# Reading a nanobody interface on a phage minor head protein

The target is a phage minor head protein from Burkholderia, possibly just one domain of it.

Target sequence: MKKPTQRQLDSQMRAYMKHRFEAYMEGVERWPYWQWICIDDGRSCELCRKRSGKVFHYSDSIWQRLPPIHSGCRCRFRQRREKDLVELGLTVSSGADFMNEDGAPR

Starting nanobody: QVQLVESGGGLVQAGGSLRLSCAASGSISSDNWMGWYRQAPGKQRELVAAITSSGRPIYADSVKGRFTLSRDNAKNTVYLQMNSLKPEDTAVYYCNVGQFRSYWGQGTQVTVSS

Co-folded model of the target and the binder:
């Protein structure tokens, strides 16, 4: 019995996140904000940790590059309503603060 | 190595129409999506429309019903038909190929006069 390679796991995660993106786009009138969520177990890289917990509008260009942003990345994203942001004390961030001009993560 | 060539921008009166094209050269993975972002002066680059490998187009709320995205897979080209244009649609429109390595076009200016 073979365990999946990291490349196979990354590919499965990319397909899952693409499907999630498509599903979330159908709900943007109700849930226009998406929150970046990474597993907080000390194994996440600095690029992922900087984004974890941050909220971006669905139209922000940060979403043109979905998680995983590198091999082994274990981040995902979830929908939020505007009232959720108020209740949780969250603010909307700008993807420009987390990307170079060419779209590479920073 | 993917190069993106946009065309179709220009000046148009409010209520008018434009059709943008983006041709991708090189090999595009079936996992990629193609689409359009736009950026007005002093604003963040924002999603306009995208089409995934499933072929289902998706749209930002601000353009639904006015813009139509289509893809010609044989030519690796996407088309954005922009109808009922408004001054707030004025922006540089960028073609994008995502997800895992980002490719951007140089942008094409769309200006909608009142």
């Amino acid at each position: 019995m073979k365990k999946p390679t990291q490349r196979q796991l990354d590919s499965q995660m990319r397909a899952y996140m693409k499907h999630r993106f498509e599903a979330y786009m159908e709900g943007v009138e109700r849930w226009p904000y998406w929150q970046w969520i990474c597993i907080d177990d000390g194994r996440s890289c600095e690029l992922c940790r900087k984004r974890s917990g941050k909220v971006f509008h669905y139209s922000d260009s940060i979403w043109q590059r979905l998680p995983p942003i590198h091999s082994g990345c274990r981040c995902r994203f979830r929908q939020r309503r505007e009232k959720d942001l108020v209740e949780l004390g969250l603010t909307v961030s700008s993807g420009a603060d987390f990307m170079n001009e060419d779209g590479a993560p920073r | 190595q993917v190069q993106l060539v946009e065309s179709g921008g220009g000046l148009v009166q409010a209520g008018g129409s434009l059709r943008l094209s983006c041709a991708a050269s090189g090999s595009i993975s079936s996992d990629n999506w193609m689409g359009w972002y736009r950026q007005a002066p002093g604003k963040q680059r924002e999603l306009v429309a995208a089409i995934t490998s499933s072929g289902r187009p998706i749209y930002a709320d601000s353009v639904k019903g006015r813009f139509t995205l289509s893809r010609d897979n044989a030519k690796n080209t996407v088309y954005l038909q922009m109808n009922s244009l408004k001054p707030e649609d004025t922006a540089v429109y960028y073609c994008n190929v995502g997800q895992f390595r980002s490719y951007w076009g140089q942008g094409t200016q769309v200006t909608v006069s009142s």

The site combines a helical face, including target R14, K18, F21, E22, M25 and E26, with a stretch of loop and helix from Y58 to L66. Residues are numbered sequentially along each chain, not by an antibody scheme.

All structures and binding effects here come from computation, not experiment. Each design alters the incumbent, the best nanobody so far.

## R56I

Binder R56, in CDR2, forms a salt bridge with target E26. Can isoleucine take its place?

Result: The design scores far below the incumbent and has no reliable docking position. Losing the charge pair is the likely cause.

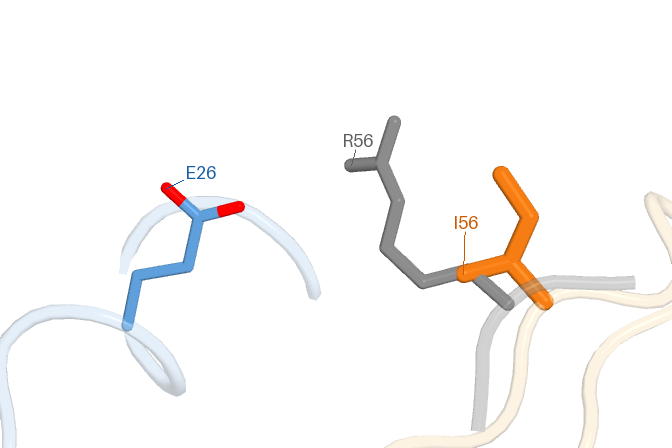
R56I beside target E26, with the old side chain gray, the new one orange and target residues blue. Each close-up shows one of several predicted models, with close polar atoms joined by dashes; the text goes by what most predictions agree on, which may be fewer bonds.

## T52S + G98F + F100Y

Binder T52 hydrogen-bonds to target E22. In CDR3, G98 grazes target Q64, while F100 rests against R14 and bonds through the backbone to R65. What follows from a smaller 52 and added bulk in CDR3?

Result: A much weaker binder is expected, with no dependable pose. A ring at 98 may crowd the interface, but no change is isolated.

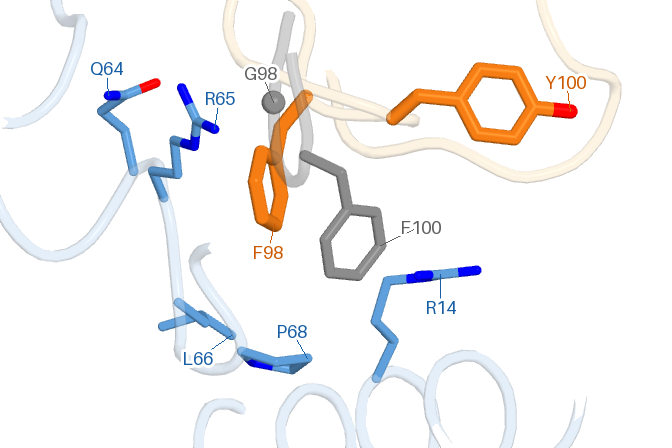
G98F and F100Y overlaid on the earlier pose near target R14, Q64 and R65.

## S54N + G98Y + F100L

Binder S54, in CDR2, also hydrogen-bonds to target E22. How does asparagine fare there, with tyrosine at 98 near target Q64 and leucine at 100 near R14?

Result: This combination scores far below the incumbent and cannot be placed reliably. Crowding at 98 or a disturbed E22 bond could be responsible.

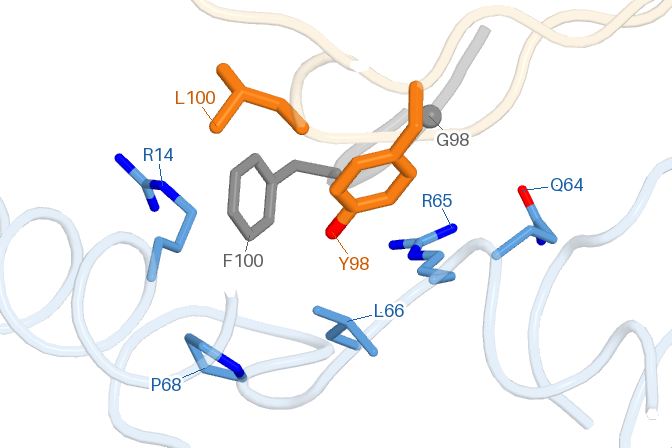
G98Y and F100L overlaid on the earlier pose near target R14, Q64 and R65.

## I58D

Binder I58, in CDR2, lies against target F21 and M25. Does aspartate suit that spot?

Result: Predicted binding is far weaker, and the pose is uncertain. Burying a charge against these greasy residues probably costs too much.

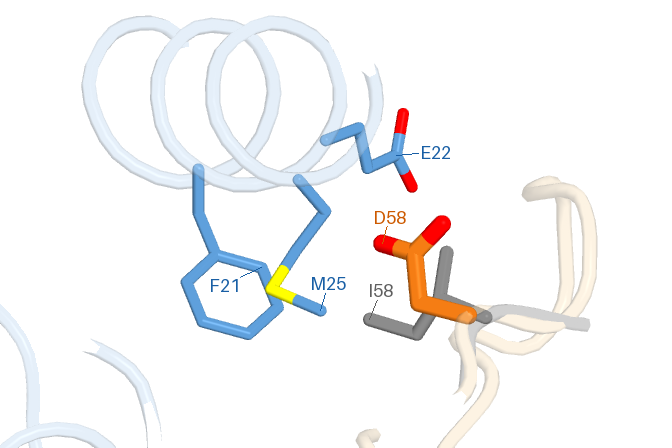
I58D overlaid on the earlier pose near target F21, E22 and M25.

## S54A

Alanine removes just the hydroxyl of binder S54, which bonds to target E22. Does one oxygen matter?

Result: The design scores far below the incumbent, without a trustworthy pose. That hydrogen bond appears to be important.

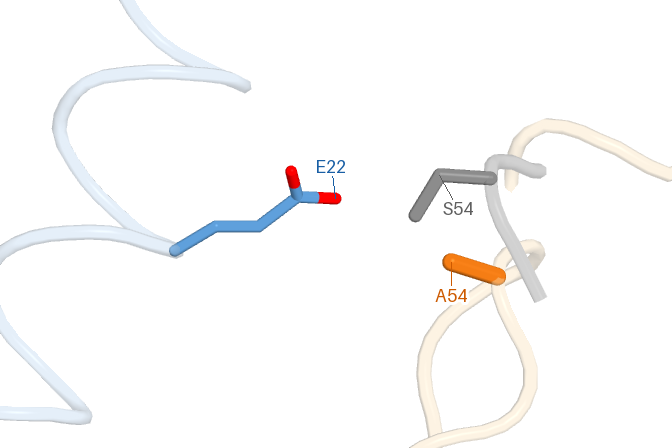
S54A beside target E22.

## W33K

Binder W33, in CDR1, presses against target F21 and Q64. What happens with a slender, charged lysine?

Result: A stronger binder is expected, and W33K joins the incumbent. K33 keeps the F21 contact, while binder Q99 gains a backbone hydrogen bond with target L66. A flexible chain may let CDR3 settle closer.

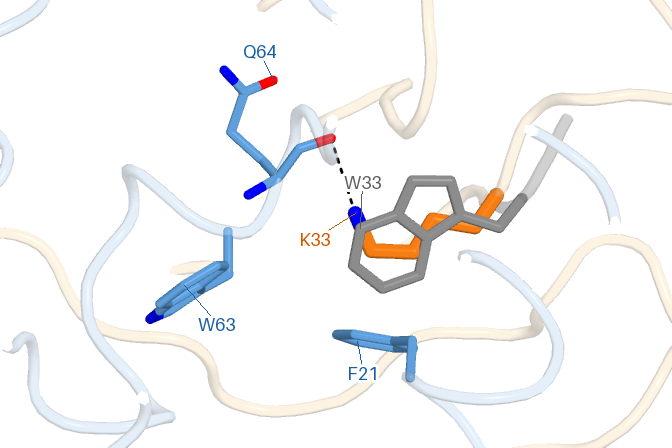
W33K among target F21, W63 and Q64.

## S53T + F100W + R101Y

Binder S53 brushes target K18, F100 touches R14, K18 and P68, and R101 skims Q64. Is there room for threonine and two large rings?

Result: The design scores far below the incumbent and finds no convincing pose. Excess bulk is plausible, though the changes cannot be separated.

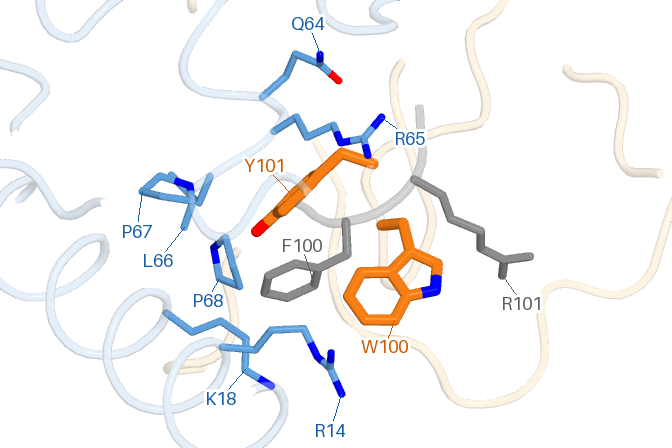
F100W and R101Y overlaid on the earlier pose near target R14, K18, Q64 and P68.

## Q99S

Binder Q99, in CDR3, leans on target L66 and makes backbone hydrogen bonds with Q64 and L66. Will serine do as well?

Result: It scores below the incumbent. S99 only grazes target Q64, R65 and L66, and binder F100 trades target K18 for H70. Serine seems to hold the loop less firmly.

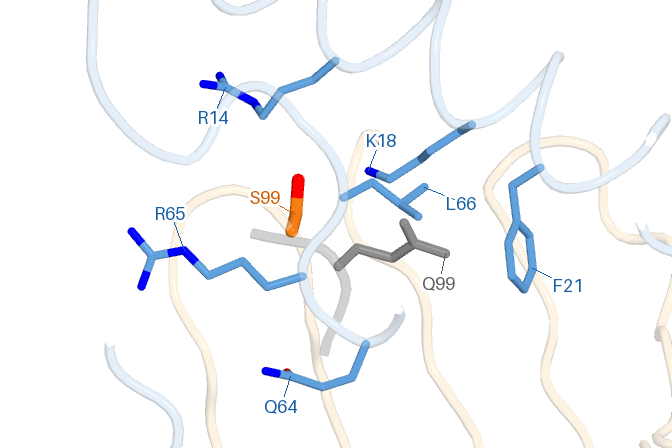
Q99S near target Q64, R65 and L66.

## Q99Y

What if the same glutamine, lying against target L66, becomes tyrosine?

Result: The design scores above the incumbent and replaces it. Y99 keeps a backbone bond with target L66, contacts K18, F21 and L66, and hydrogen-bonds to E22, which binder T52 releases. Binder D31 also reaches target K18. The broader coverage probably helps here.

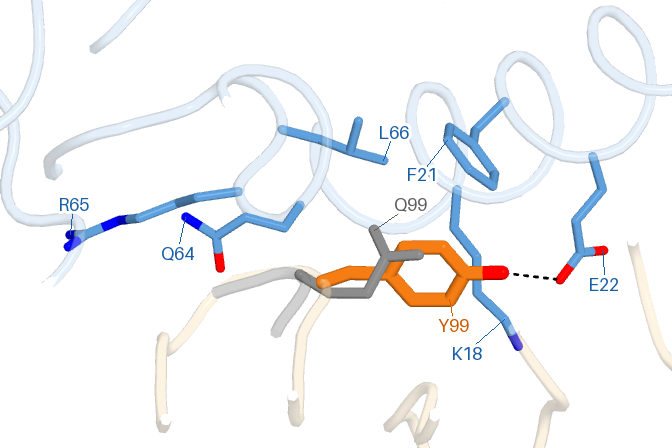
Q99Y among target K18, F21, E22 and L66.

## K33H

Binder K33 lies against target F21. Can histidine fill that role?

Result: A weaker binder is expected. H33 makes no lasting target contact, and binder N96 loses its bond to target Q64. The short, rigid ring may lack lysine's reach.

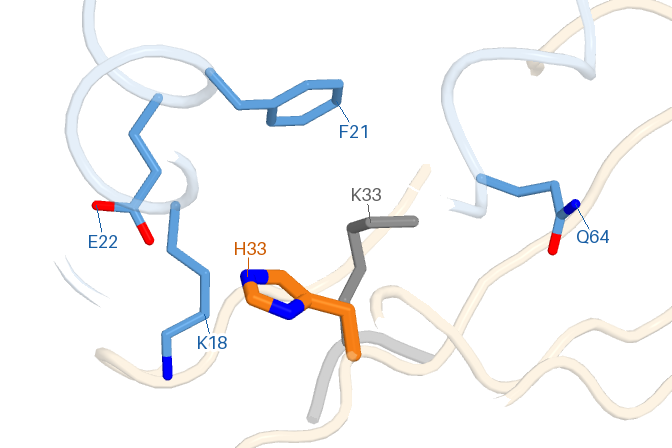
K33H near target F21 and Q64.

## I58V + F100I + R101E

Binder I58 touches target F21 and M25. F100 contacts R14, K18, L66 and P68 and bonds to R65, while R101 has no persistent partner. What do two smaller hydrophobic residues and a charge reversal bring?

Result: The design scores above the incumbent, and all three changes carry forward. V58 keeps both partners, I100 retains only target R14, and E101 lightly meets Q64 and R65. Binder K33 gains a bond to the target Q64 backbone. An acid may suit the basic surroundings, but no single change can be credited.

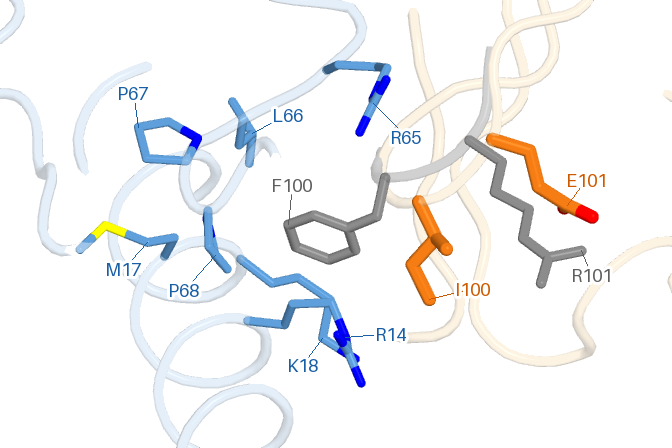
F100I and R101E near target R14, K18 and R65.

## Y99D

Binder Y99 now touches target R14, K18 and L66 and bonds to the backbones of R14 and Q64. How does aspartate compare?

Result: It scores about level with the incumbent, which stays. D99 forms a salt bridge with target K18, perhaps offsetting the lost ring contacts.

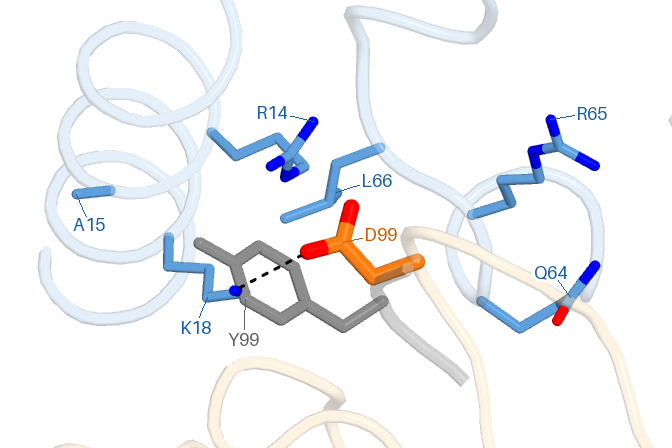
Y99D near target R14, K18 and L66.

## T52R + R56H + I100T

Binder T52 touches target K18 and bonds to E22, R56 pairs with E26, and I100 meets R14. What happens when CDR2's arginine shifts to 52 and position 100 turns polar?

Result: The design is expected to be a weaker binder. R52 forms a salt bridge with target E22 and T100 still touches R14, but H56 has no steady partner and binder K33 loses target Q64. The new bridge may not repay these losses.

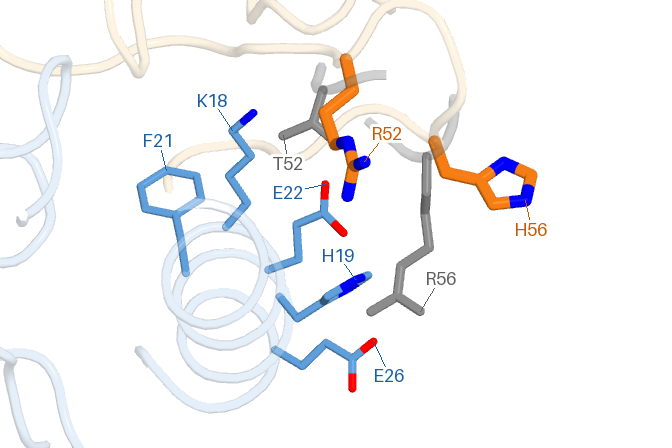
T52R and R56H near target K18, E22 and E26.

## S54R + Y59W + G98K

Binder S54 bonds to target E22, while Y59 and G98 only brush M25 and Q64, respectively. How do three larger residues fare?

Result: They score far below the incumbent, with no credible pose. Losing the serine hydroxyl could suffice, as S54A suggests, though the other changes may contribute.

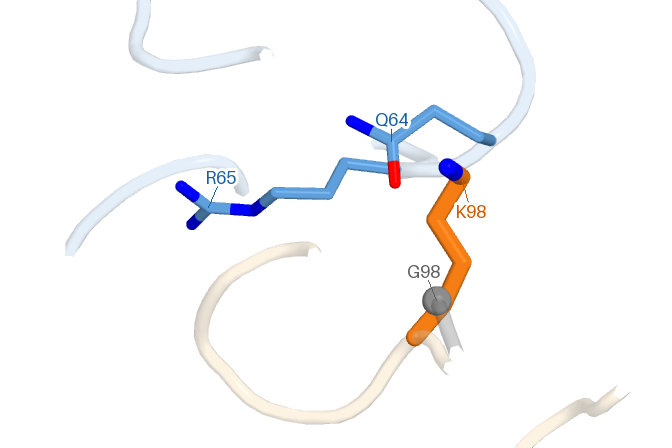
G98K overlaid on the earlier pose near target Q64 and R65.

## Y99R

Binder Y99 sits against target R14, K18 and L66. Can arginine occupy that space?

Result: A far weaker binder is expected, and its placement is unreliable. Repulsion from target R14 and K18 is a reasonable explanation.

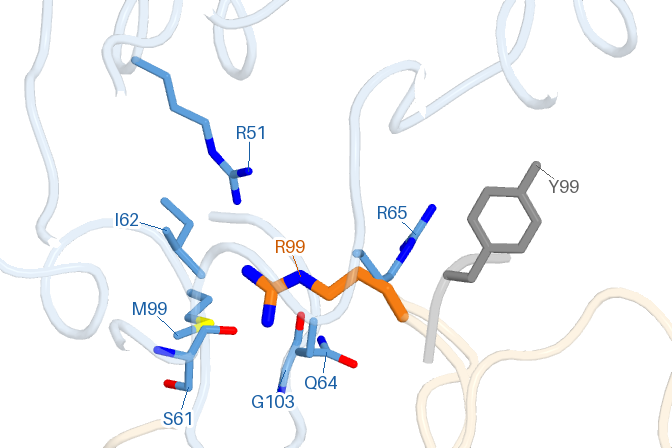
Y99R with target R51, S61, Q64 and R65 drawn.

## Y99Q

What does restoring glutamine do, in place of the tyrosine against target R14, K18 and L66?

Result: The score is about unchanged, so Y99 stays. Q99 hydrogen-bonds along target Q64, R65 and L66, and binder D31 pairs with target R14. Tyrosine's earlier advantage apparently depends on its neighbors.

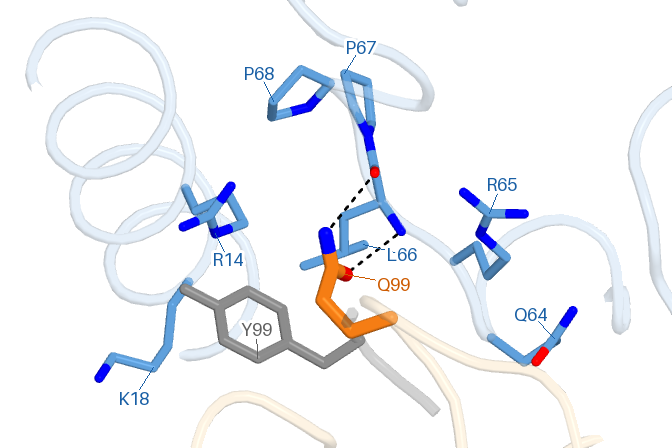
Y99Q near target Q64, R65 and L66.

## T52E + Y59F + N96H

Binder T52 bonds to target E22, Y59 skims M25, and N96, in CDR3, bonds to Q64. What comes of replacing all three?

Result: The design scores far below the incumbent and lacks a reliable pose. E52 may repel target E22, and H96 may disrupt the Q64 bond, but neither is tested alone.

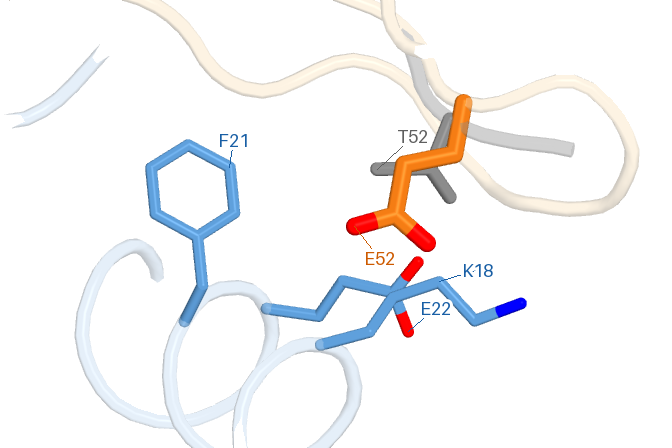
T52E overlaid on the earlier pose near target K18, F21 and E22.

## What this target wants

The best design is W33K + I58V + Q99Y + F100I + R101E. It scores far above the start, with a confidently predicted interface.

Final sequence: QVQLVESGGGLVQAGGSLRLSCAASGSISSDNKMGWYRQAPGKQRELVAAITSSGRPVYADSVKGRFTLSRDNAKNTVYLQMNSLKPEDTAVYYCNVGYIESYWGQGTQVTVSS

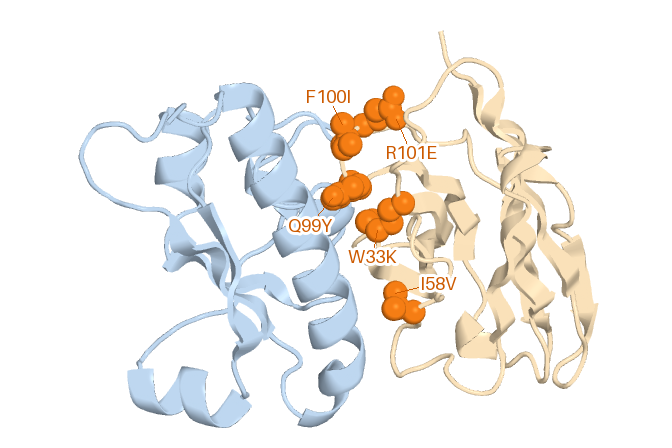
The final complex, with the target pale blue, the binder pale orange and changed side chains as orange spheres.

The predictions favor a CDR2 that complements the target helix: small hydroxyl residues at binder 52 and 54 for target E22, arginine at 56 for E26, and isoleucine or valine at 58 for F21 and M25. Lysine is preferred at binder 33, spanning target F21 and Q64.

In CDR3, tyrosine, aspartate and glutamine score alike at binder 99 in the final setting. I100 and E101 are favored only as part of a combination. Binder N96 and S102 bond to target Q64, while framework Y37, L47 and W104, never varied, cover the region around target S59, S61 and Q64.

The predictions argue against removing the binder's S54 hydroxyl or R56 charge, and against aspartate at 58, histidine at 33, and serine or arginine at 99. Large residues at 98 are also suspect, though they appear only alongside other changes.